The target was a bacterial SUF system NifU family Fe-S cluster assembly protein.

Target sequence: MDLDALYQDIILDHYKHPRNYGPIASEEVLMDEENPLCGDHIRLTAAVKDGVVQSVRFDGKGCAISMASSSMMTESVIDKPIEEARGVIRSFLASMRGDHPMDPEQAGDLIALEGVKKYPLRIKCATLGWHAIETALQKIAPHQ

Starting minibinder sequence: SEAMRKIRRLRLLLFILAEPVSDPEEIEMIEEQVEEFLREKRRIKRAVEATPEEERQFREIERAGERLLRETRRRKAAQ

The predicted pose of the binder on its target:
């Protein structure tokens, strides 16, 4: 009904029930990122098979914004061709920089993070996991 | 109502803003953003006609923002 109340509920759901979250063995970790602003710490592993992002998993600790955004990120990129996943990542990061609003028809749950753009300190919280997956995919399957 | 839409917007923004800050070097930036939030809340309150219940909710939001500001300043002074 009220979009802003719904957005808060979406963020809280992803924070309390993060998708693709769980312990990652140290030898499996591809990215280990920290945001000193919030004390956020995320570790991430991913796999690409036959040009498709097959899995993304993350663990660590963070504020509601970083955890929810990372949860949403995993759902946004898993099962996509890697070039499509890179497009999604690029679009989200550009939107957080203020380059464009999110497209409500394509954003899904990500639209709940639109208000984060108002507070530069929280943008870093929201983008931590997205920078991690961007770098992980570059390591796994470098751009041509 | 317009007042309720604004109250819900302010609640979301306060939720986003109130997340913990661990880096002491960024405490001044957070203080500034909380001060801006409170200024914006007061501007919105002046611009809308609110029922008594909506007035109570605006006061609740302001108290929460002021608490966040005091805590932020307390942490800044403890550095």
């Amino acid at each position: 009904m009220d979009l802003d109340a719904l957005y808060q509920d979406i963020i809280l759901d992803h924070y309390k029930h993060p998708r693709n979250y769980g312990p990652i063995a140290s030898e499996e970790v591809l990215m280990d990122e920290e945001n000193p602003l919030c004390g956020d710490h995320i570790r991430l592993t991913a796999a690409v098979k036959d040009g498709v992002v097959q899995s993304v998993r993350f663990d660590g600790k963070g504020c509601a914004i970083s955890m929810a955004s990372s949860s949403m990120m995993t759902e946004s990129v898993i099962d996509k061709p890697i070039e499509e996943a890179r497009g999604v990542i690029r679009s989200f990061l550009a939107s957080m920089r203020g380059d464009h609003p999110m497209d409500p028809e394509q954003a899904g749950d990500l639209i709940a993070l639109e208000g984060v753009k108002k507070y530069p300190l929280r943008i870093k919280c929201a983008t931590l996991g997205w920078h991690a997956i961007e770098t992980a995919l570059q390591k796994i399957a470098p751009h041509q | 109502s317009e007042a309720m839409r604004k109250i819900r917007r302010l609640r979301l923004l306060l939720f986003i803003l109130a997340e913990p800050v661990s880096d002491p070097e960024e405490i001044e930036m957070i203080e500034e953003q909380v001060e801006e939030f409170l200024r914006e809340k007061r501007r919105i309150k002046r611009a809308v006609e609110a029922t008594p219940e909506e007035e109570r909710q605006f006061r609740e939001i302001e108290r929460a923002g002021e608490r966040l500001l005091r805590e932020t300043r307390r942490r800044k002074a403890a550095q």

All structures were predicted, and each mutation's effect on binding was computed from them rather than measured.

## Variant 1: E19Q

The mutation E19Q raised predicted affinity. Binder E19, in the loop between helices 1 and 2, had rested against target C63, A64 and R122. Q19 lay against target C63 and I65, keeping the hydrogen bond to the A64 backbone and the one from its own backbone to R122. Glutamine resembles glutamate in size but carries no charge, so it may have been easier to bury here. E19Q entered the baseline.

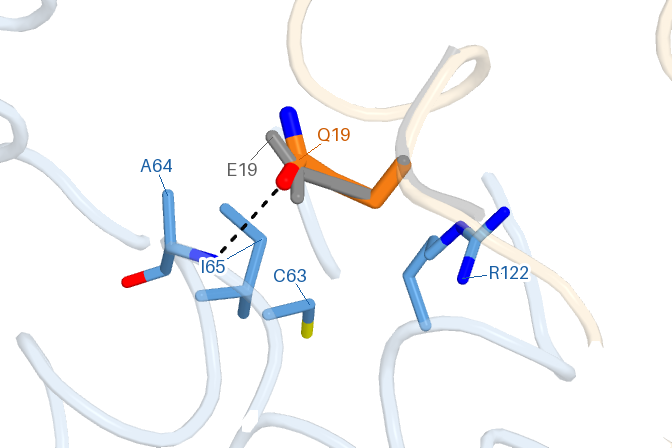
E19Q beside target C63, A64, I65 and R122, with the old side chain in gray, the new one in orange and target residues in blue. In every panel, a dashed line is a polar contact in that particular model; the description keeps to bonds found in a majority of the models.

## Variant 2: L13A

With L13A in helix 1, the design ranked lower than the baseline. The leucine had reached target K118 and Y119, whereas alanine touched only Y119. A lysine side chain offers a long hydrocarbon stretch beneath its charged tip, and leaving this uncovered probably cost useful packing. L13 was kept.

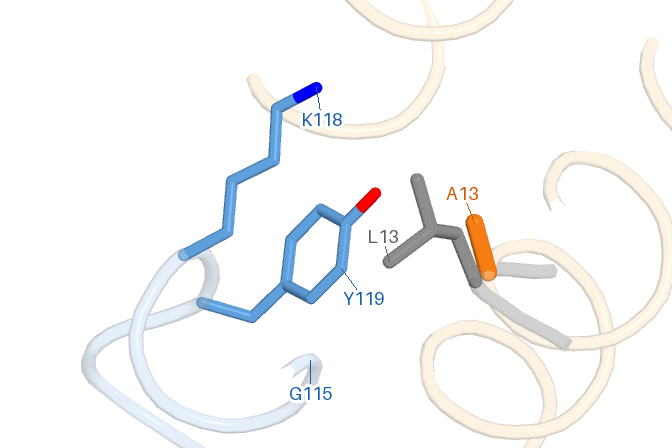
L13A with target G115, K118 and Y119.

## Variant 3: Q19I

Predicted affinity fell sharply with Q19I. The binder could no longer be placed reliably on the target, so the new contacts were unknown. Isoleucine cannot reproduce the glutamine's side-chain hydrogen bond to the backbone of target A64, and its branching near the main chain may also have strained the loop. A neutral residue was evidently not enough, and Q19 stayed.

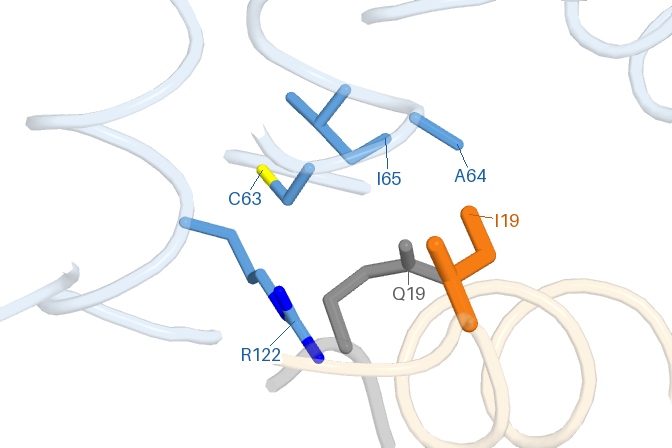
Q19I near target C63, A64, I65 and R122.

## Variant 4: S22I and E26W

Combining S22I in the loop with E26W in helix 2 gave a variant that ranked far lower. In the baseline, binder S22 formed a backbone-to-backbone hydrogen bond with target L37, and binder E26 lay against target L37 and L121. No dependable binding geometry emerged for the variant. The larger, hydrophobic side chains may have crowded this region, but their effects could not be separated, and neither was retained.

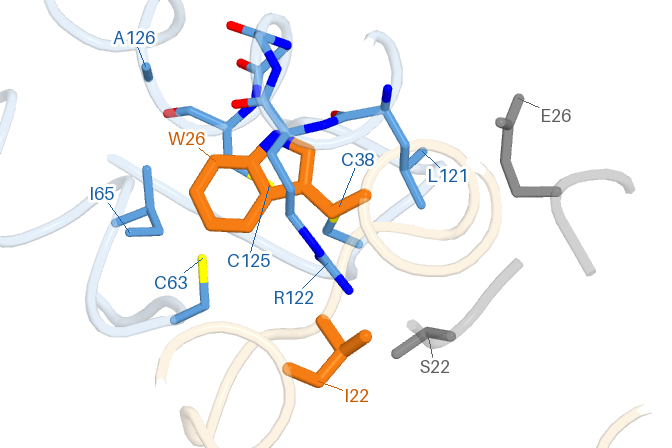
S22I and E26W laid onto the baseline's pose, with target residues including C38, C63, L121, R122 and K124.

## Variant 5: L12F and L17W

The modelled interface deteriorated greatly when helix 1 received L12F and L17W. Binder L12 had contacted target D4, Y7 and Q8, while binder L17 had met target Y119 and hydrogen-bonded through its backbone to R122. The new complex was too uncertain to interpret. Rigid aromatic rings might have kept the helix from seating, although the pair did not reveal which mattered more. Both leucines remained.

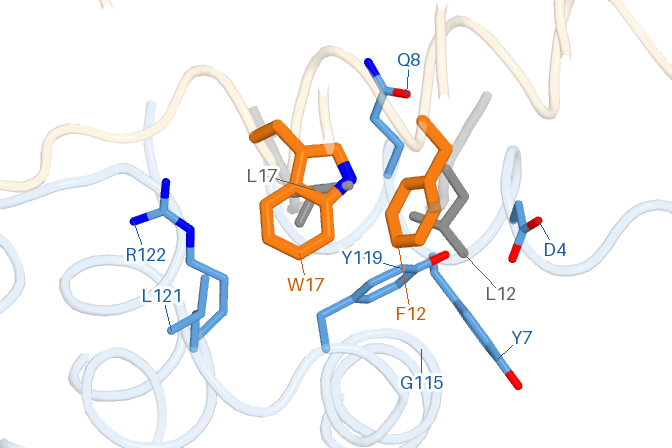
L12F and L17W among target residues including D4, Y7, Q8, Y119 and R122.

## Variant 6: D23S

The loop mutation D23S improved the modelled interface. Like the aspartate, serine touched target L37 and shared a backbone hydrogen bond with it. The differences appeared in helix 2, where binder E26 gained contact with target C38 and binder M29 with target P120. Removing a charge beside a hydrophobic leucine plausibly let this part of the binder settle more closely. D23S joined E19Q in the baseline.

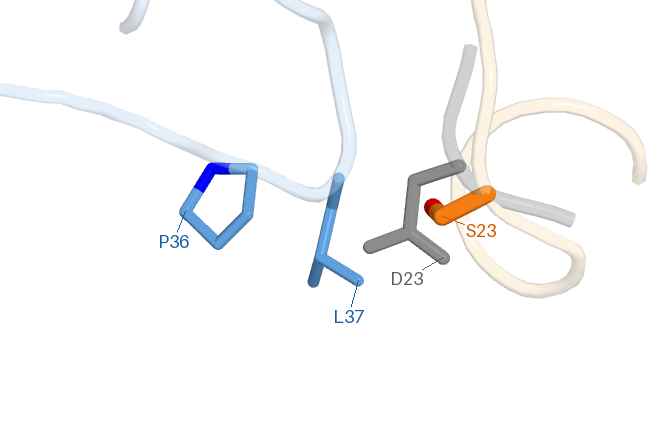
D23S next to target P36 and L37.

## Variant 7: L12F

On its own, L12F lowered predicted affinity. Phenylalanine preserved the leucine's contacts with target D4, Y7 and Q8 and extended to I11. Elsewhere, binder I16 gained contact with target Y119, but binder M29 lost target P120. The ring may have shifted the binder at the expense of helix 2, a reminder that touching more of the target need not mean fitting it better. The mutation was dropped.

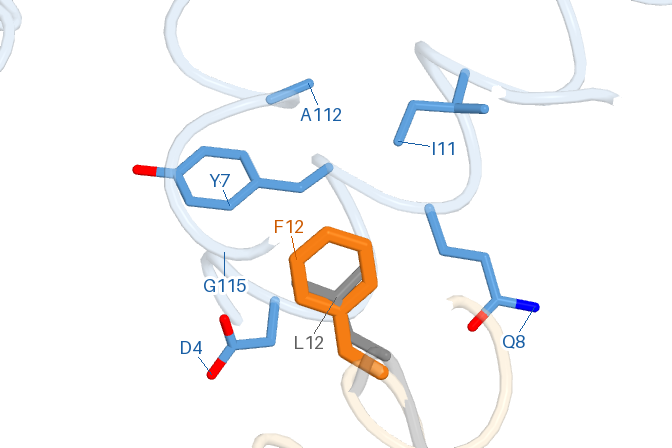
L12F with target D4, Y7, Q8, I11, A112 and G115.

## Variant 8: E26G

Predicted affinity rose markedly with E26G. This helix 2 glutamate had pressed against target L37, C38 and L121, whereas glycine only grazed L37 and L121. In the binder loop, P20 gained contact with target C63, and Q19 lost its packing against target R122.

Glycine usually destabilizes a helix, so the gain suggested that the glutamate had been a liability, placing bulk and charge against a largely nonpolar patch. E26G was carried forward with E19Q and D23S.

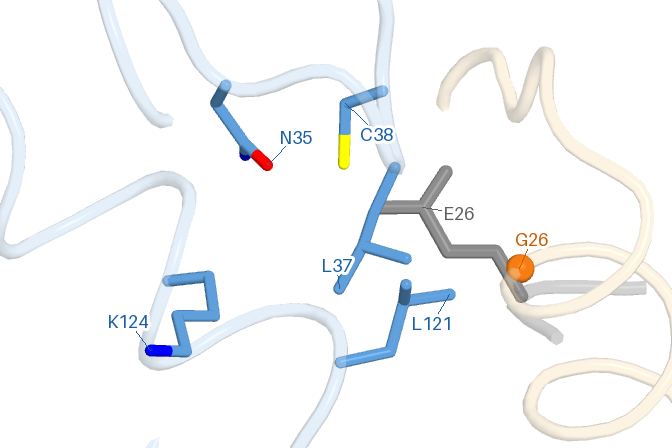
E26G facing target N35, L37, C38, L121 and K124.

## Variant 9: L12F and G26A

A variant carrying L12F and G26A ranked lower than the new baseline. F12 again reached target I11, and A26 made firmer contact with target L37 than glycine had. Binder I16 picked up target I65 and Y119, binder Q19 also met I65, and binder L13 lost target G115. Because L12F had already been unfavorable alone, it could have accounted for the decline, leaving the effect of alanine unresolved. Neither mutation was adopted.

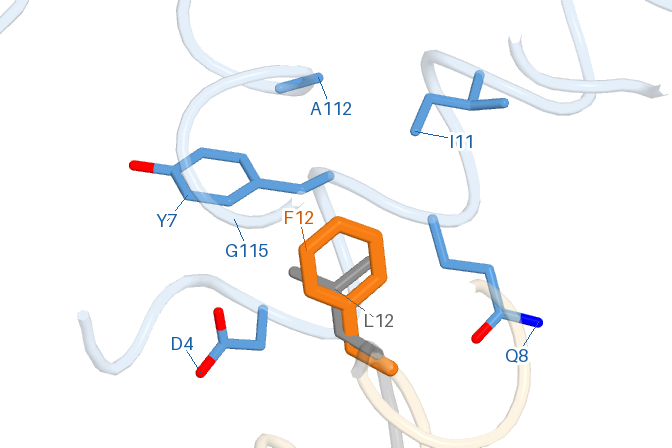
L12F in the paired variant, with target D4, Y7, Q8, I11, A112 and G115.

## Variant 10: F15V and S22E

Together, F15V and S22E made the modelled interface deteriorate. On binder helix 1, F15 had spanned Q8, I11 and L12 of a target helix, but valine reached only Q8. In the loop, S22 had hydrogen-bonded to the backbone of target P36 and G39. Glutamate gave up those bonds and leaned on target C38 and G39, although the main-chain bond to L37 survived.

New contacts from binder I16 to target I65, and from binder Q19 to target A64 and R122, did not compensate. Either the reduced hydrophobic cover or the missing hydroxyl could have been responsible, and the baseline stood.

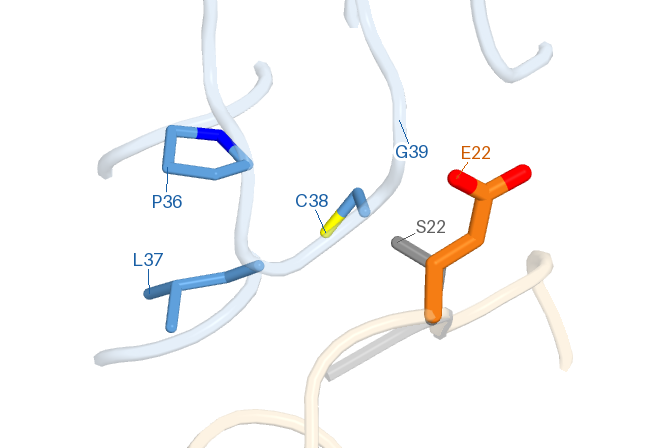
S22E alongside target P36, L37, C38 and G39.

## Variant 11: A18Q

A18Q left predicted affinity essentially unchanged. At the end of helix 1, alanine and glutamine alike made only marginal contact with target R122. The longer polar side chain apparently found no partner, and A18 was retained.

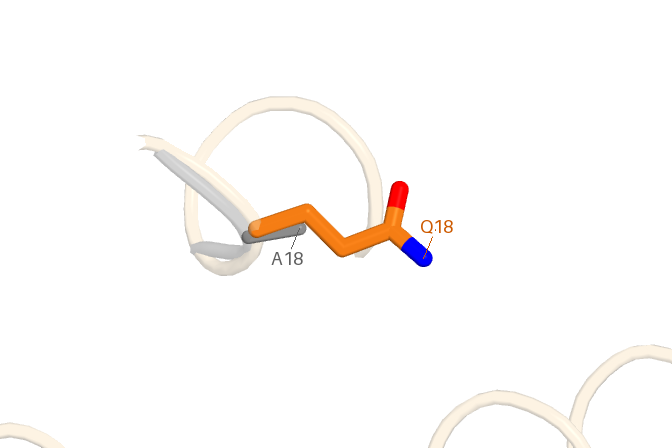
A18Q, with no target residue near enough to be drawn.

## Variant 12: R5S

The R5S variant ranked about level with the baseline. The helix 1 arginine had only brushed target D2 and D4, and serine rested against D2. Despite the nearby acidic residues, the positive charge seemed to contribute little from this peripheral position. R5S was not carried forward.

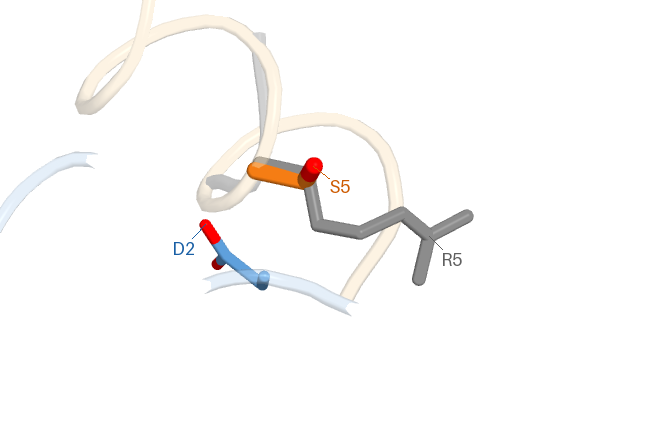
R5S beside target D2.

## Variant 13: I16K

I16K caused a steep fall in predicted affinity. From helix 1, isoleucine had nestled against target G115, V116 and R122. Lysine instead contacted target I65 and V116 and formed a hydrogen bond to the A112 backbone. The main-chain bond to target R122 persisted, and binder Q19 gained contact with I65. The added hydrogen bond probably could not repay the cost of stripping water from a charged group in such hydrophobic surroundings. I16 stayed.

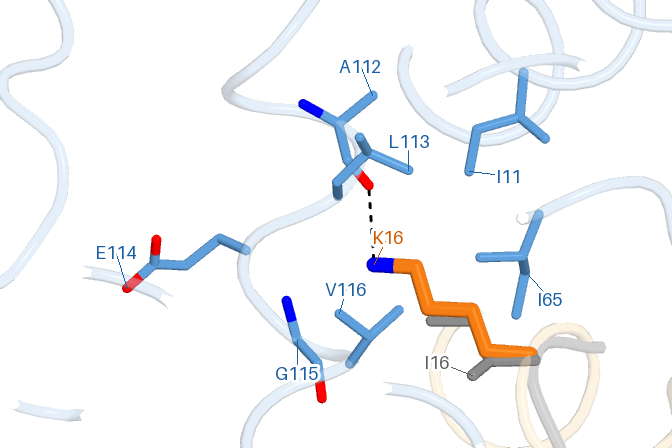
I16K among target residues including I11, I65, A112, G115 and V116.

## Variant 14: A18L

With A18L, the modelled interface held about steady. Leucine, like alanine, scarcely reached target R122. Since neither a polar nor a hydrophobic replacement had mattered, this side chain probably pointed away from the binding surface. The baseline kept its alanine.

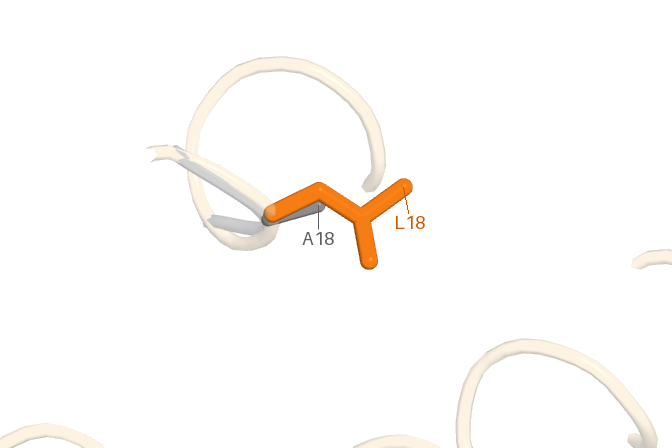
A18L, with no target residue within drawing distance.

## Variant 15: I16K and S22I

Pairing I16K with S22I produced a design that ranked far lower. It had no trustworthy placement on the target from which to read contacts. Lysine introduced a charge where binder I16 had met target G115, V116 and R122, and I22 lacked the hydroxyl for bonding to the backbone of target P36 and G39. I16K had been very damaging alone, so any further cost of S22I remained uncertain. Both were discarded.

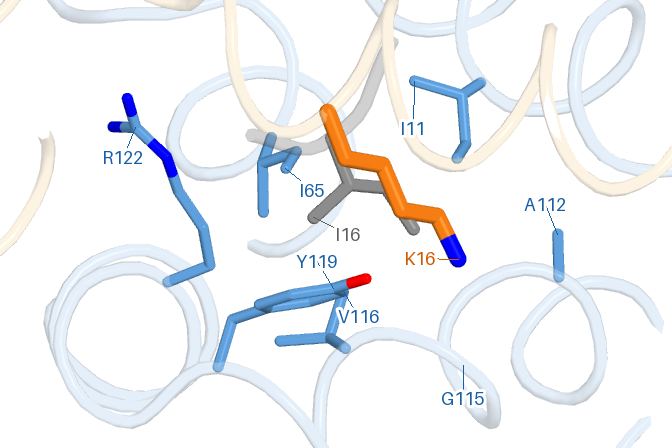
I16K in the paired variant, with target residues including I65, G115, V116, Y119 and R122.

## Variant 16: R5H and F15H

The modelled interface deteriorated severely with R5H and F15H. Binder position 5 remained peripheral, with histidine just skimming target D4. At position 15, the phenylalanine's packing against target Q8, I11 and L12 dwindled to faint contact with Q8 and I11. Given the earlier tolerance of R5S, the smaller, more polar ring at position 15 was the likelier cause, though it was not tested alone. The baseline was unchanged.

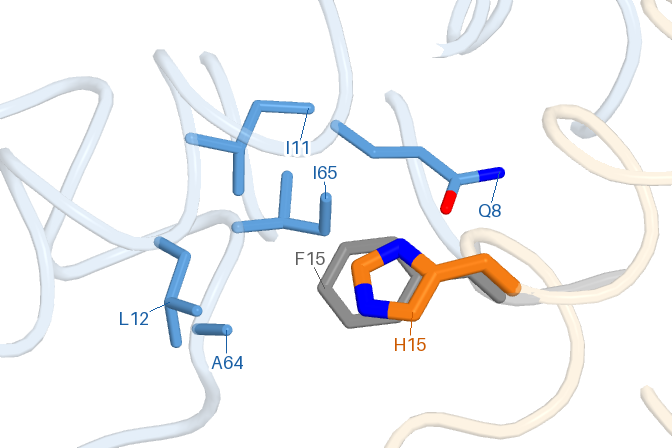
F15H with target Q8, I11, L12, A64 and I65.

## Variant 17: R8A and I30L

Predicted affinity rose when R8A and I30L were made together. In helix 1, R8 had contacted target D2 and A5 and formed a salt bridge with D2; alanine simply touched D2. In helix 2, L30 lay against target L121 as isoleucine had, and elsewhere binder Q19 gained contact with target I65.

These contacts did not clearly explain the gain. Exposed salt bridges often contribute little, and both alanine and leucine suit helices, but neither mutation could be credited individually. Both entered the baseline.

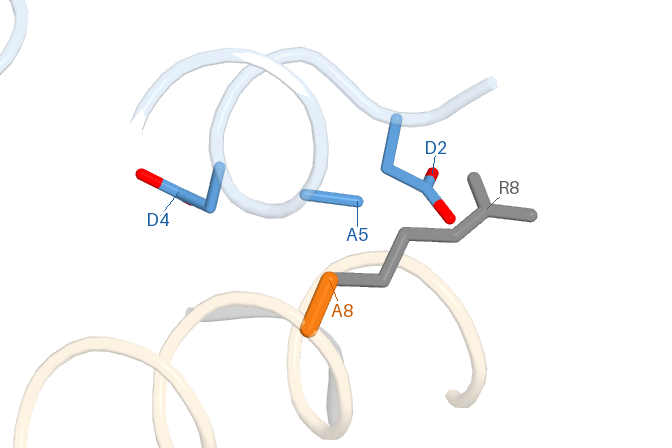
R8A near target D2, A5 and D4.

## Variant 18: S23N

S23N made no appreciable difference to the ranking. Asparagine preserved the serine's hydrogen bond to the backbone of target P36 and added contact with L37. Its neighbor, binder S22, moved a hydrogen bond from the backbone of target P36 to that of C38, which it now also touched. Because asparagine is close to aspartate in size, the result suggested that D23S had helped mainly by removing charge. S23 was kept.

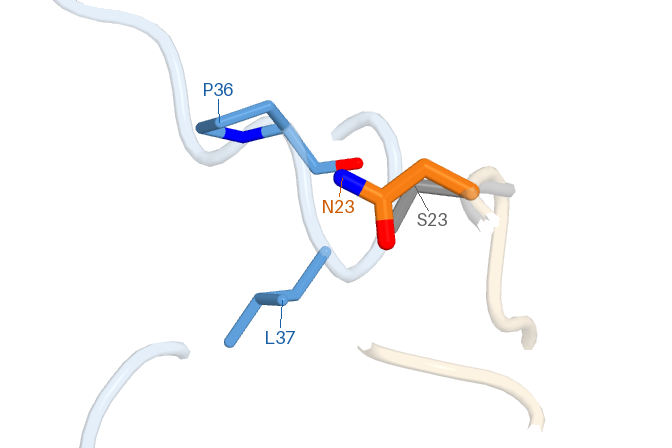
S23N next to target P36 and L37.

## What the predictions favored

The best design overall carried R8A, E19Q, D23S, E26G and I30L. It ranked far higher than the start, and its interface was predicted with confidence.

Final sequence: SEAMRKIARLRLLLFILAQPVSSPEGIEMLEEQVEEFLREKRRIKRAVEATPEEERQFREIERAGERLLRETRRRKAAQ

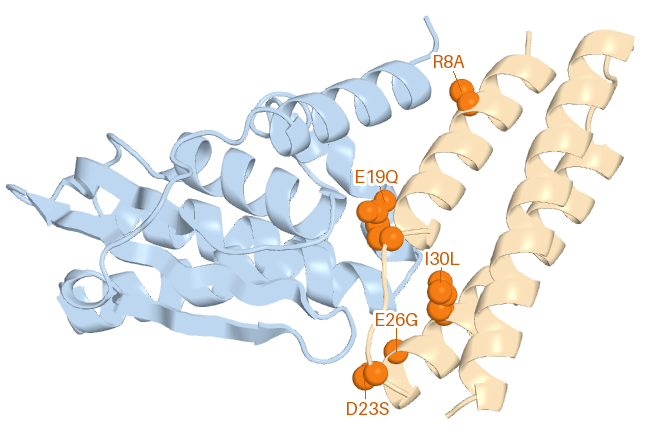
The whole final complex, with the target in pale blue, the binder in pale orange and side chains that differ from the start as orange spheres.

On binder helix 1, the predictions favored a hydrophobic face of well-matched side chains: leucine at 12 against target D4, Y7 and Q8, leucine at 13 against K118 and Y119, and isoleucine at 16 against I65, G115 and V116. Phenylalanine at 15, covering target Q8, I11 and L12, and leucine at 17, beside Y119, also appeared preferable, although the evidence came only from paired mutations. Binder positions 5 and 18 tolerated change, and the salt bridge from position 8 was dispensable alongside I30L.

In the binder loop, the models preferred neutral polar residues able to hydrogen-bond to the target backbone: glutamine at 19 for A64, serine or asparagine at 23 for P36, and probably serine at 22 for P36 and G39. Helix 2 ranked highest with glycine at 26 and with nonpolar M29 and L30 against target L121. Binder R9, M29 and Q33 all contacted the target but were never varied.

The predictions argued against a charge at binder position 16, acidic residues at 19, 23 and 26, isoleucine at 19, phenylalanine at 12 and alanine at 13. Overall, they favored snug hydrophobic packing, uncharged partners for the target's backbone, and minimal bulk where position 26 faced target L37 and L121.